The target, an antibiotic biosynthesis monooxygenase family protein from Hyphomicrobiales: MQCIAAKEQTREVATEVTVINKFAISPEAIDAFLAEFRAHRDLLAAQPGFLDGALYRKVDGPGRFTIVNLARWGSVEALRSARDALVRAYAARGEDPSSAYRRLGVEADLATYQALESY

The starting binder, a nanobody: EVQLVESGGGVVQPGGSLRLSCAASGSTLDILLMAWYRQAPGKQRELVALIFKNGRTESADSVKGRFTISRVNAKDTVYLQMNSLRPEDTALYYCYMIFRDGLTTERYWGQGTLVTVSS

Predicted structure:
């Protein structure tokens, strides 16, 4: 009885999501982008429900994205609240979260995923 | 195609009241934040008040208790109720919004509406 209930209770815990943001950036813009991105990342990572993240640089391959960031969140609700804090911080400067992307000519592919499986 | 239309500016005596309005129009927008800014002659543009998608609001310390931002959710219209007006509130008032456009965010400024507080 308790084993079955424990599995159901475990499955009812808020579902983690992973934000995977991909950026196509010219070589001339990479340093400026990373400076803006690290400030952006630090604000989000301080918010409730942030779990961890990783930032990747492409080293090989024909793919067009040069930088990829992964960020895990404890729930979609936590992610939504963190995005409000981000929007607020940028609004204080008369900007929006994508302002740096436009200024630097960065193309972004932004999406949120749920793990299907680990292997 | 996106438009912000401000109205309600004018000339008022000290201690008076005005209500500014700002209507967002265009295609269906996922509005994340709407705000009022102001710029007095010779000064930098400053945030006055903002309202998030979820209805939470914030105001600058200089106007707290005197100005109130509000929204009619179904119409994407925000108001700034300005009470106990002072000569130092004289400025060009701008409506501002951040919205999601596809994969990224965008920002939009209104044209401004003039508020003059004088005897």
């Amino acid at each position: 009885m308790q084993c079955i209930a424990a599995k159901e209770q475990t499955r009812e815990v808020a579902t983690e999501v992973t934000v995977i943001n991909k950026f196509a950036i010219s070589p001339e813009a990479i340093d400026a982008f990373l400076a803006e991105f690290r400030a952006h990342r630090d604000l989000l990572a301080a918010q409730p429900g942030f779990l961890d993240g990783a930032l990747y640089r492409k080293v090989d391959g024909p793919g067009r994205f040069t930088i990829v960031n992964l960020a895990r969140w404890g729930s979609v609700e936590a992610l939504r609240s963190a995005r409000d804090a981000l929007v607020r911080a940028y609004a204080a400067r008369g900007e929006d979260p994508s302002s740096a992307y436009r200024r630097l000519g960065v193309e972004a592919d932004l999406a949120t995923y749920q793990a299907l499986e680990s292997y | 195609e996106v438009q912000l239309v401000e109205s309600g500016g004018g000339v008022v005596q000290p201690g008076g009241s005005l209500r500014l309005s700002c209507a967002a129009s265009g295609s269906t927008l996922d509005i994340l934040l709407m705000a009022w800014y102001r710029q007095a002659p010779g000064k930098q543009r400053e945030l006055v008040a903002l309202i998030f998608k979820n209805g939470r609001t914030e105001s600058a310390d200089s106007v707290k208790g005197r100005f109130t931002i509000s929204r009619v959710n179904a119409k994407d219209t925000v108001y700034l109720q300005m009470n106990s007006l002072r000569p130092e509130d004289t400025a060009l008032y701008y409506c501002y919004m951040i919205f999601r456009d596809g994969l990224t965010t965008e920002r939009y400024w209104g044209q401004g509406t003039l508020v003059t507080v004088s005897s």

The site ran from a target helix bearing Asp84, Val87, Arg88 and Ala91, through a loop at Gly94 to Pro97, into another helix with Ser98 and Arg102. A strand including Ala108 to Leu110 lay nearby. Numbering is sequential along each chain, not by an antibody scheme. All structures and outcomes here were computed, not measured.

## Mutant 1: positions 32 and 103

Tyrosine in place of Leu32 and methionine in place of Leu103 put the nanobody far behind in the prediction. The leucines had only grazed the target, at Val87 and the strand respectively. The mutant could not be placed reliably, so its contacts offered no explanation.

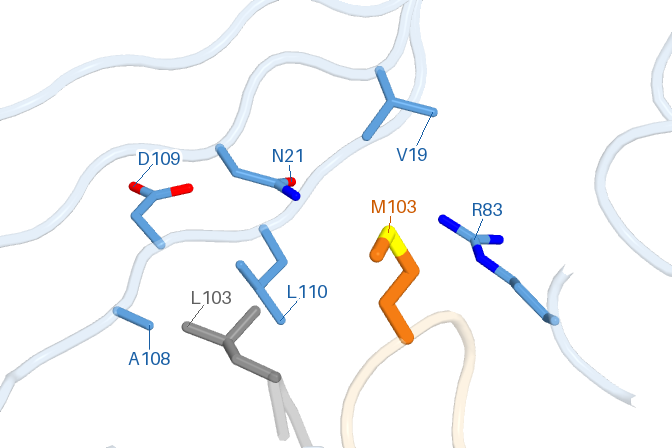
Methionine (orange) in place of Leu103 (gray), overlaid on the earlier pose, with target residues in blue, including Ala108, Asp109 and Leu110. These views use one predicted model apiece and draw its polar contacts as dashes; the text goes by what most predictions agree on, which may be fewer bonds.

## Mutant 2: positions 103 and 106

With aspartate in place of Leu103 and tyrosine in place of Glu106, the design came out far ahead in the prediction. Asp103 settled against the target's strand and hydrogen-bonded to the Leu110 backbone, which a leucine side chain cannot do. Tyr106 still leaned on the target's Arg102, though without glutamate's salt bridge. Either change might have driven the gain, and both entered the parent sequence, the running best.

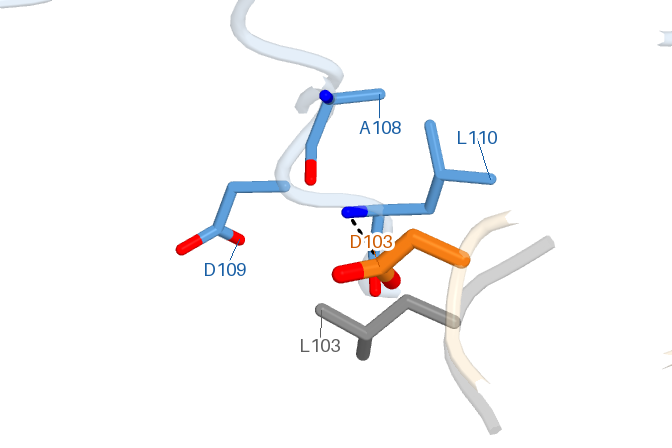
Aspartate in place of Leu103, beside target Ala108, Asp109 and Leu110.

## Mutant 3: positions 52 and 100

Methionine in place of Phe52, with aspartate in place of Arg100, was predicted to be strongly deleterious. Met52 kept the ring's target partners, Asp84 and Arg88, and added Val87, while Asp100 lost a faint contact with target Leu110. Indirect effects may have mattered more: the binder's Leu50 left Arg88, and its Asp103 lost the bond to the strand.

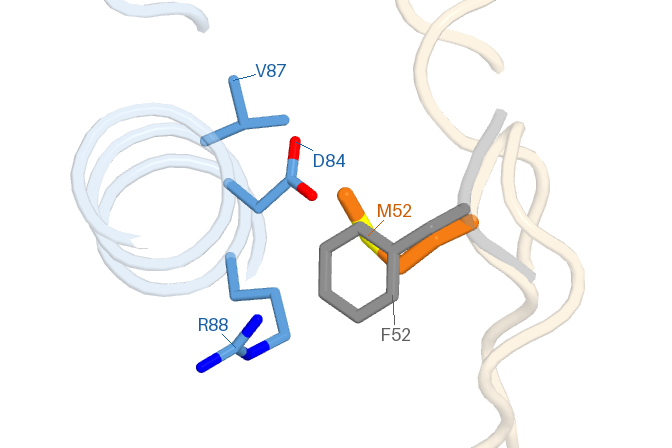
Methionine in place of Phe52, with target Asp84, Val87 and Arg88.

## Mutant 4: position 96

Leucine in place of Tyr96 was predicted to be very harmful. The tyrosine had rested on target Ala91 and Gly94 and hydrogen-bonded to the Glu95 backbone. Leucine cannot make that bond, but with no trustworthy model of the complex, the cause stayed uncertain.

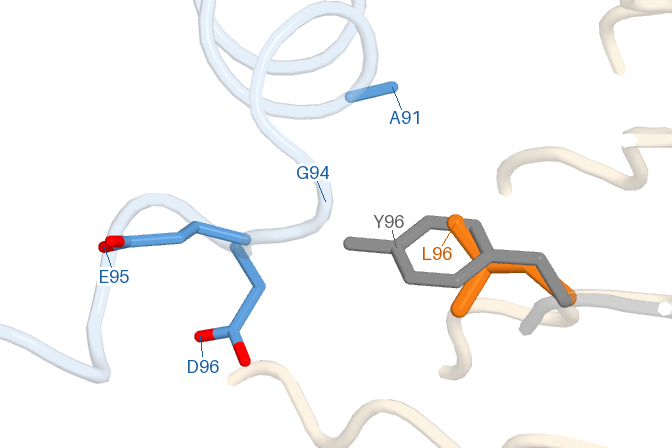
Leucine in place of Tyr96, with target Ala91, Gly94, Glu95 and Asp96.

## Mutant 5: positions 96 and 107

Glycine in place of both Tyr96 and Arg107 came out ahead in the prediction, and this became the parent sequence. Gly96 made no lasting contact, so the tyrosine was dispensable in this setting. Arg107 had formed a salt bridge with target Asp96 but sat near the target's similarly charged Arg102; Gly107 bonded to Asp96 through its backbone instead. The binder's Leu33, Tyr37 and Leu47 also gained helix contacts. Less repulsion and a closer fit were plausible reasons, though neither change was tested alone.

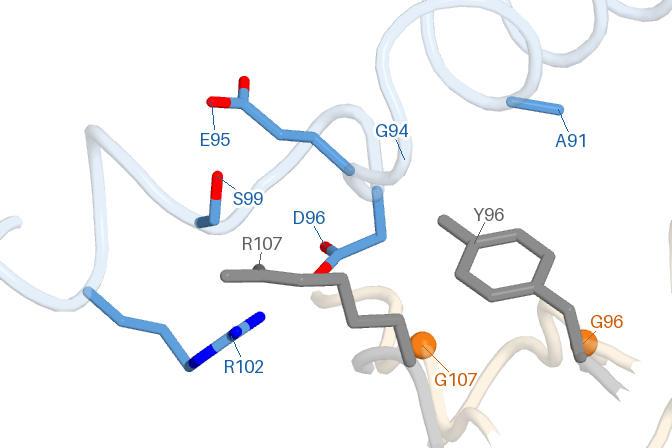
Glycines in place of Tyr96 and Arg107, with target Ala91, Asp96, Arg102 and their neighbors.

## Mutant 6: positions 52 and 105

Histidine in place of Phe52 and isoleucine in place of Thr105 came out far behind in the prediction. His52 held target Arg88 but let go of Asp84. Thr105 had made a web of hydrogen bonds with target Asp96, Ser98 and Arg102. Isoleucine, lacking a hydroxyl, kept only its backbone bond to Ser98 from that web, a likely part of the cost.

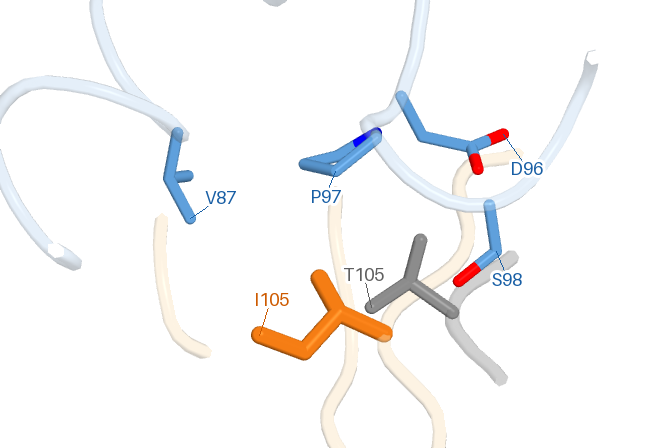
Isoleucine in place of Thr105, with target Val87, Asp96, Pro97 and Ser98.

## Mutant 7: positions 100 and 106

Proline in place of Arg100 and tryptophan in place of Tyr106 were together predicted to be highly deleterious. Arg100 had brushed target Leu110, and Tyr106 had lain against target Arg102. Proline might have distorted the binder's CDR3 loop, but no dependable pose emerged to show it.

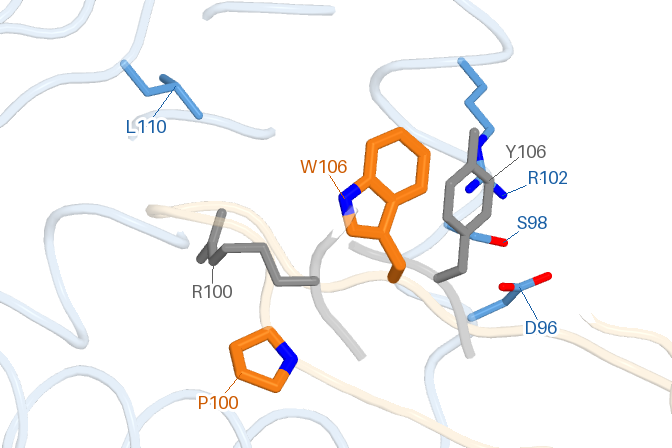
Proline in place of Arg100 and tryptophan in place of Tyr106, with target Asp96, Ser98, Arg102 and Leu110.

## Mutant 8: positions 52 and 105

Leucine in place of Phe52 and alanine in place of Thr105 left the design far behind in the prediction. Leu52 lost target Asp84 and scarcely reached Arg88. Ala105 kept backbone bonds to target Ser98 but could make none through its side chain. As in mutant 6, the ring and the hydroxyl went together, so their contributions could not be separated.

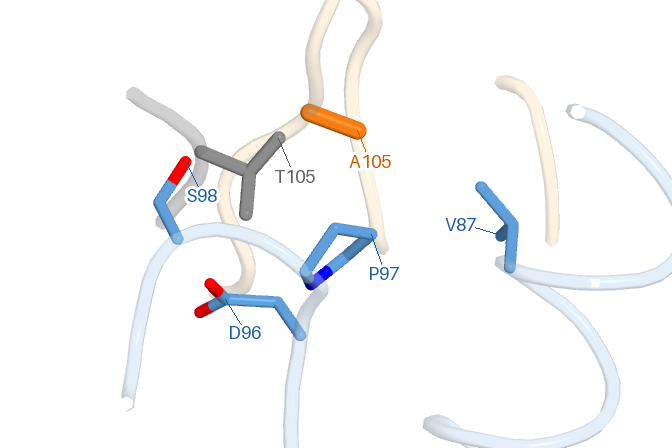
Alanine in place of Thr105, with target Val87, Asp96, Pro97 and Ser98.

## Mutant 9: positions 54 and 56

Serine in place of Asn54, paired with tyrosine in place of Arg56, was predicted to be very harmful. Both original residues had skimmed target Asp84. Ser54 made no stable contact, and Tyr56 just reached target Arg88, from which the binder's Leu33 and Leu50 withdrew. Losing that packing, or a positive charge near Asp84, may have hurt.

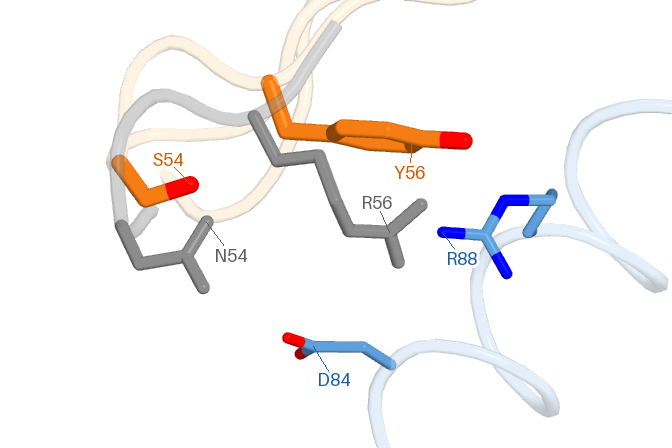
Serine in place of Asn54 and tyrosine in place of Arg56, with target Asp84 and Arg88.

## Mutant 10: position 54

On its own, serine in place of Asn54 was predicted to be neutral, and it was not kept. The light touch on target Asp84 vanished at no apparent cost. That implicated the change at position 56, alone or in combination, in the previous result.

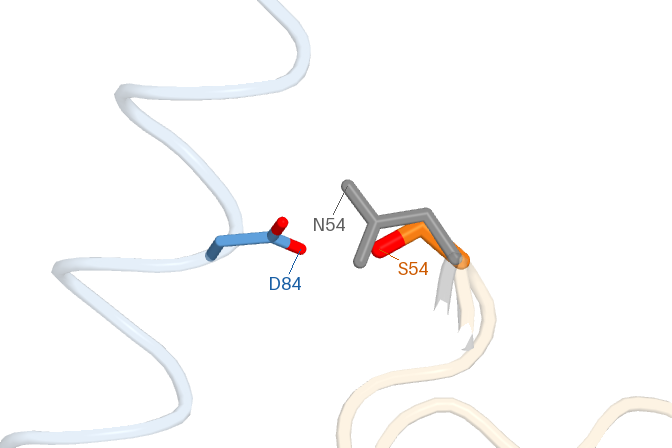
Serine in place of Asn54, near target Asp84.

## Mutant 11: position 54

Tyrosine in place of Asn54 was predicted to be harmless but no better, so the parent sequence stood. The ring reached target Arg80 instead of Asp84. A new contact at this rim of the site seemed to count for little.

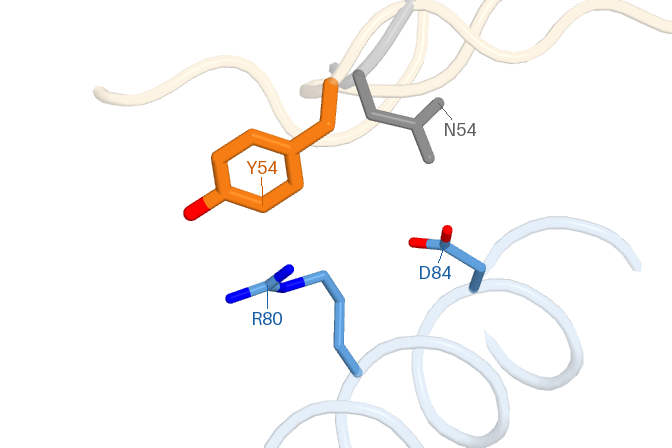
Tyrosine in place of Asn54, with target Arg80 and Asp84.

## Mutant 12: positions 103 and 106

Tyrosine in place of Asp103 and tryptophan in place of Tyr106 came out behind in the prediction. Trp106 still lay against target Arg102. Tyr103 touched target Leu110 but gave up the backbone hydrogen bond and the contacts with Ala108 and Asp109, suggesting that a short hydrogen-bond acceptor suited the strand better.

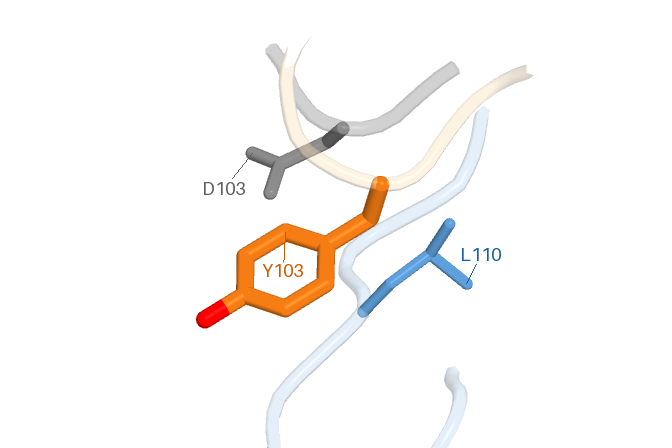
Tyrosine in place of Asp103 beside target Leu110, with the earlier binder overlaid on the new pose.

## Mutant 13: positions 58 and 98

Aspartate in place of Glu58, with phenylalanine in place of Ile98, was predicted to be strongly deleterious. Asp58 preserved the salt bridge to target Arg88. Phe98 traded target Asp96 for Tyr90 and Pro97, while the binder's Leu32, Leu33 and Leu50 all lost helix contacts. The bulkier ring may have pushed them away.

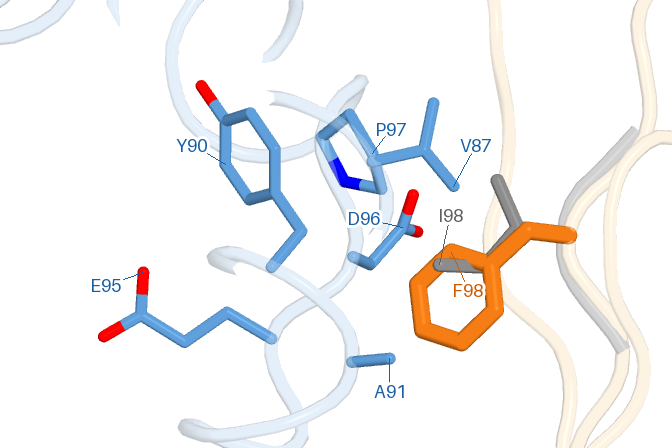
Phenylalanine in place of Ile98, among target residues including Val87, Tyr90, Ala91 and Pro97.

## Mutant 14: positions 32 and 104

The prediction put proline in place of Leu32, plus leucine in place of Thr104, far behind the parent sequence. Pro32 still met target Val87, and Leu104 exchanged glancing contacts with target Ser98 and Arg102 for packing against Tyr101 and Leu110. However, the binder's Leu50, Ile98 and Asp103 each lost a contact. Proline may have strained CDR1, though either change could have been responsible.

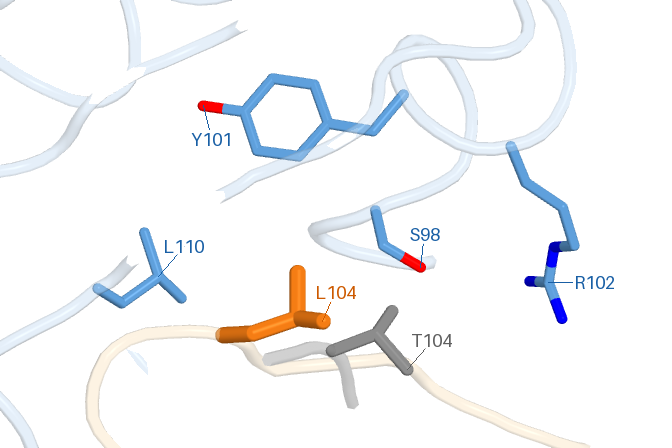
Leucine in place of Thr104, with target Ser98, Tyr101, Arg102 and Leu110.

## Mutant 15: positions 32 and 50

Threonine in place of Leu32 and valine in place of Leu50 were predicted to be very harmful as a pair. The leucines had rested on target Val87 and Arg88 respectively, and neither shorter side chain held a contact. The whole binder shifted, and its Asp103 lost the strand bond, suggesting that reach toward the helix helped set the orientation.

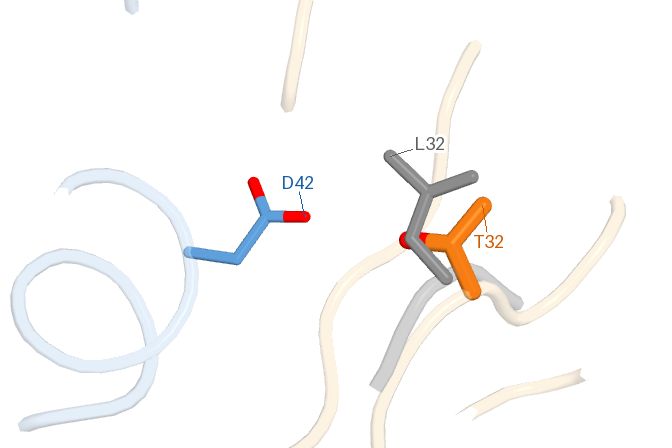
Threonine in place of Leu32, with target Asp42 and the earlier binder overlaid on the new pose.

## Mutant 16: position 104

Phenylalanine in place of Thr104 was predicted to be beneficial and was kept. Where threonine had hardly met target Ser98 and Arg102, the ring nestled against both, as well as Tyr101, Val106 and Ala108. It probably filled a largely nonpolar hollow between helix and strand, and it left the other contacts intact.

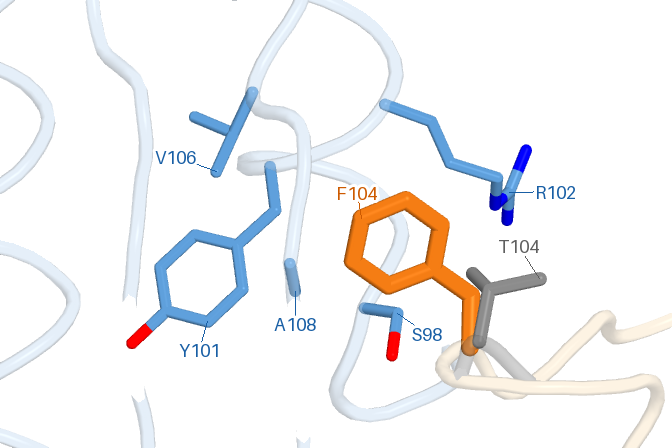
Phenylalanine in place of Thr104, with target Ser98, Tyr101, Arg102, Val106 and Ala108.

## What the predictions favored

Mutant 16 was the best design, far ahead of the start in the prediction and with a confidently modelled interface. It carried Gly96, Asp103, Phe104, Tyr106 and Gly107.

Its sequence: EVQLVESGGGVVQPGGSLRLSCAASGSTLDILLMAWYRQAPGKQRELVALIFKNGRTESADSVKGRFTISRVNAKDTVYLQMNSLRPEDTALYYCGMIFRDGDFTYGYWGQGTLVTVSS

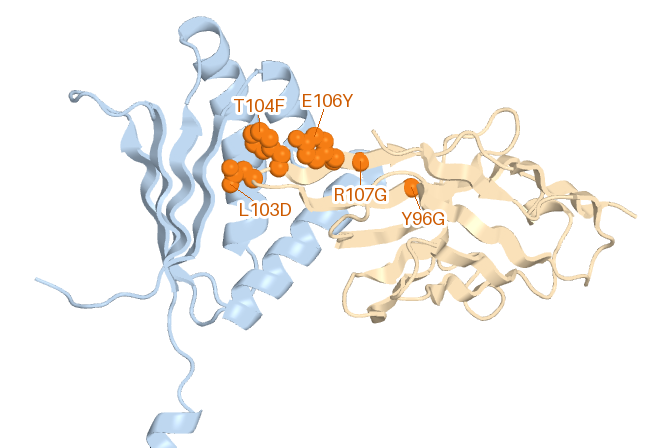
The final complex, with the target pale blue, the binder pale orange and the changed side chains as orange spheres.

Against the target's Asp84 to Ala92 helix, the predictions favored a hydrophobic binder face of Leu32, Leu33, Leu50, Phe52 and Ile98, with the acidic Glu58 pairing with target Arg88. In CDR3, they favored a short acceptor at 103 for the target's Leu110 backbone, an aromatic ring at 104, a small hydroxyl side chain at 105 for target Asp96 and Ser98, and tyrosine at 106 against target Arg102. Glycines at 96 and 107 helped as a pair. Of the retained changes, only Phe104 was tested alone.

Binder position 54 tolerated both replacements tried. The predictions argued against leucine at 96 and, on the evidence of paired changes only, against shortening Leu32 and Leu50, enlarging Ile98, putting proline at 32 or 100, or replacing Phe52, Arg56 or Thr105. New contacts generally did not pay when they came at the expense of the existing hold on the helix and strand.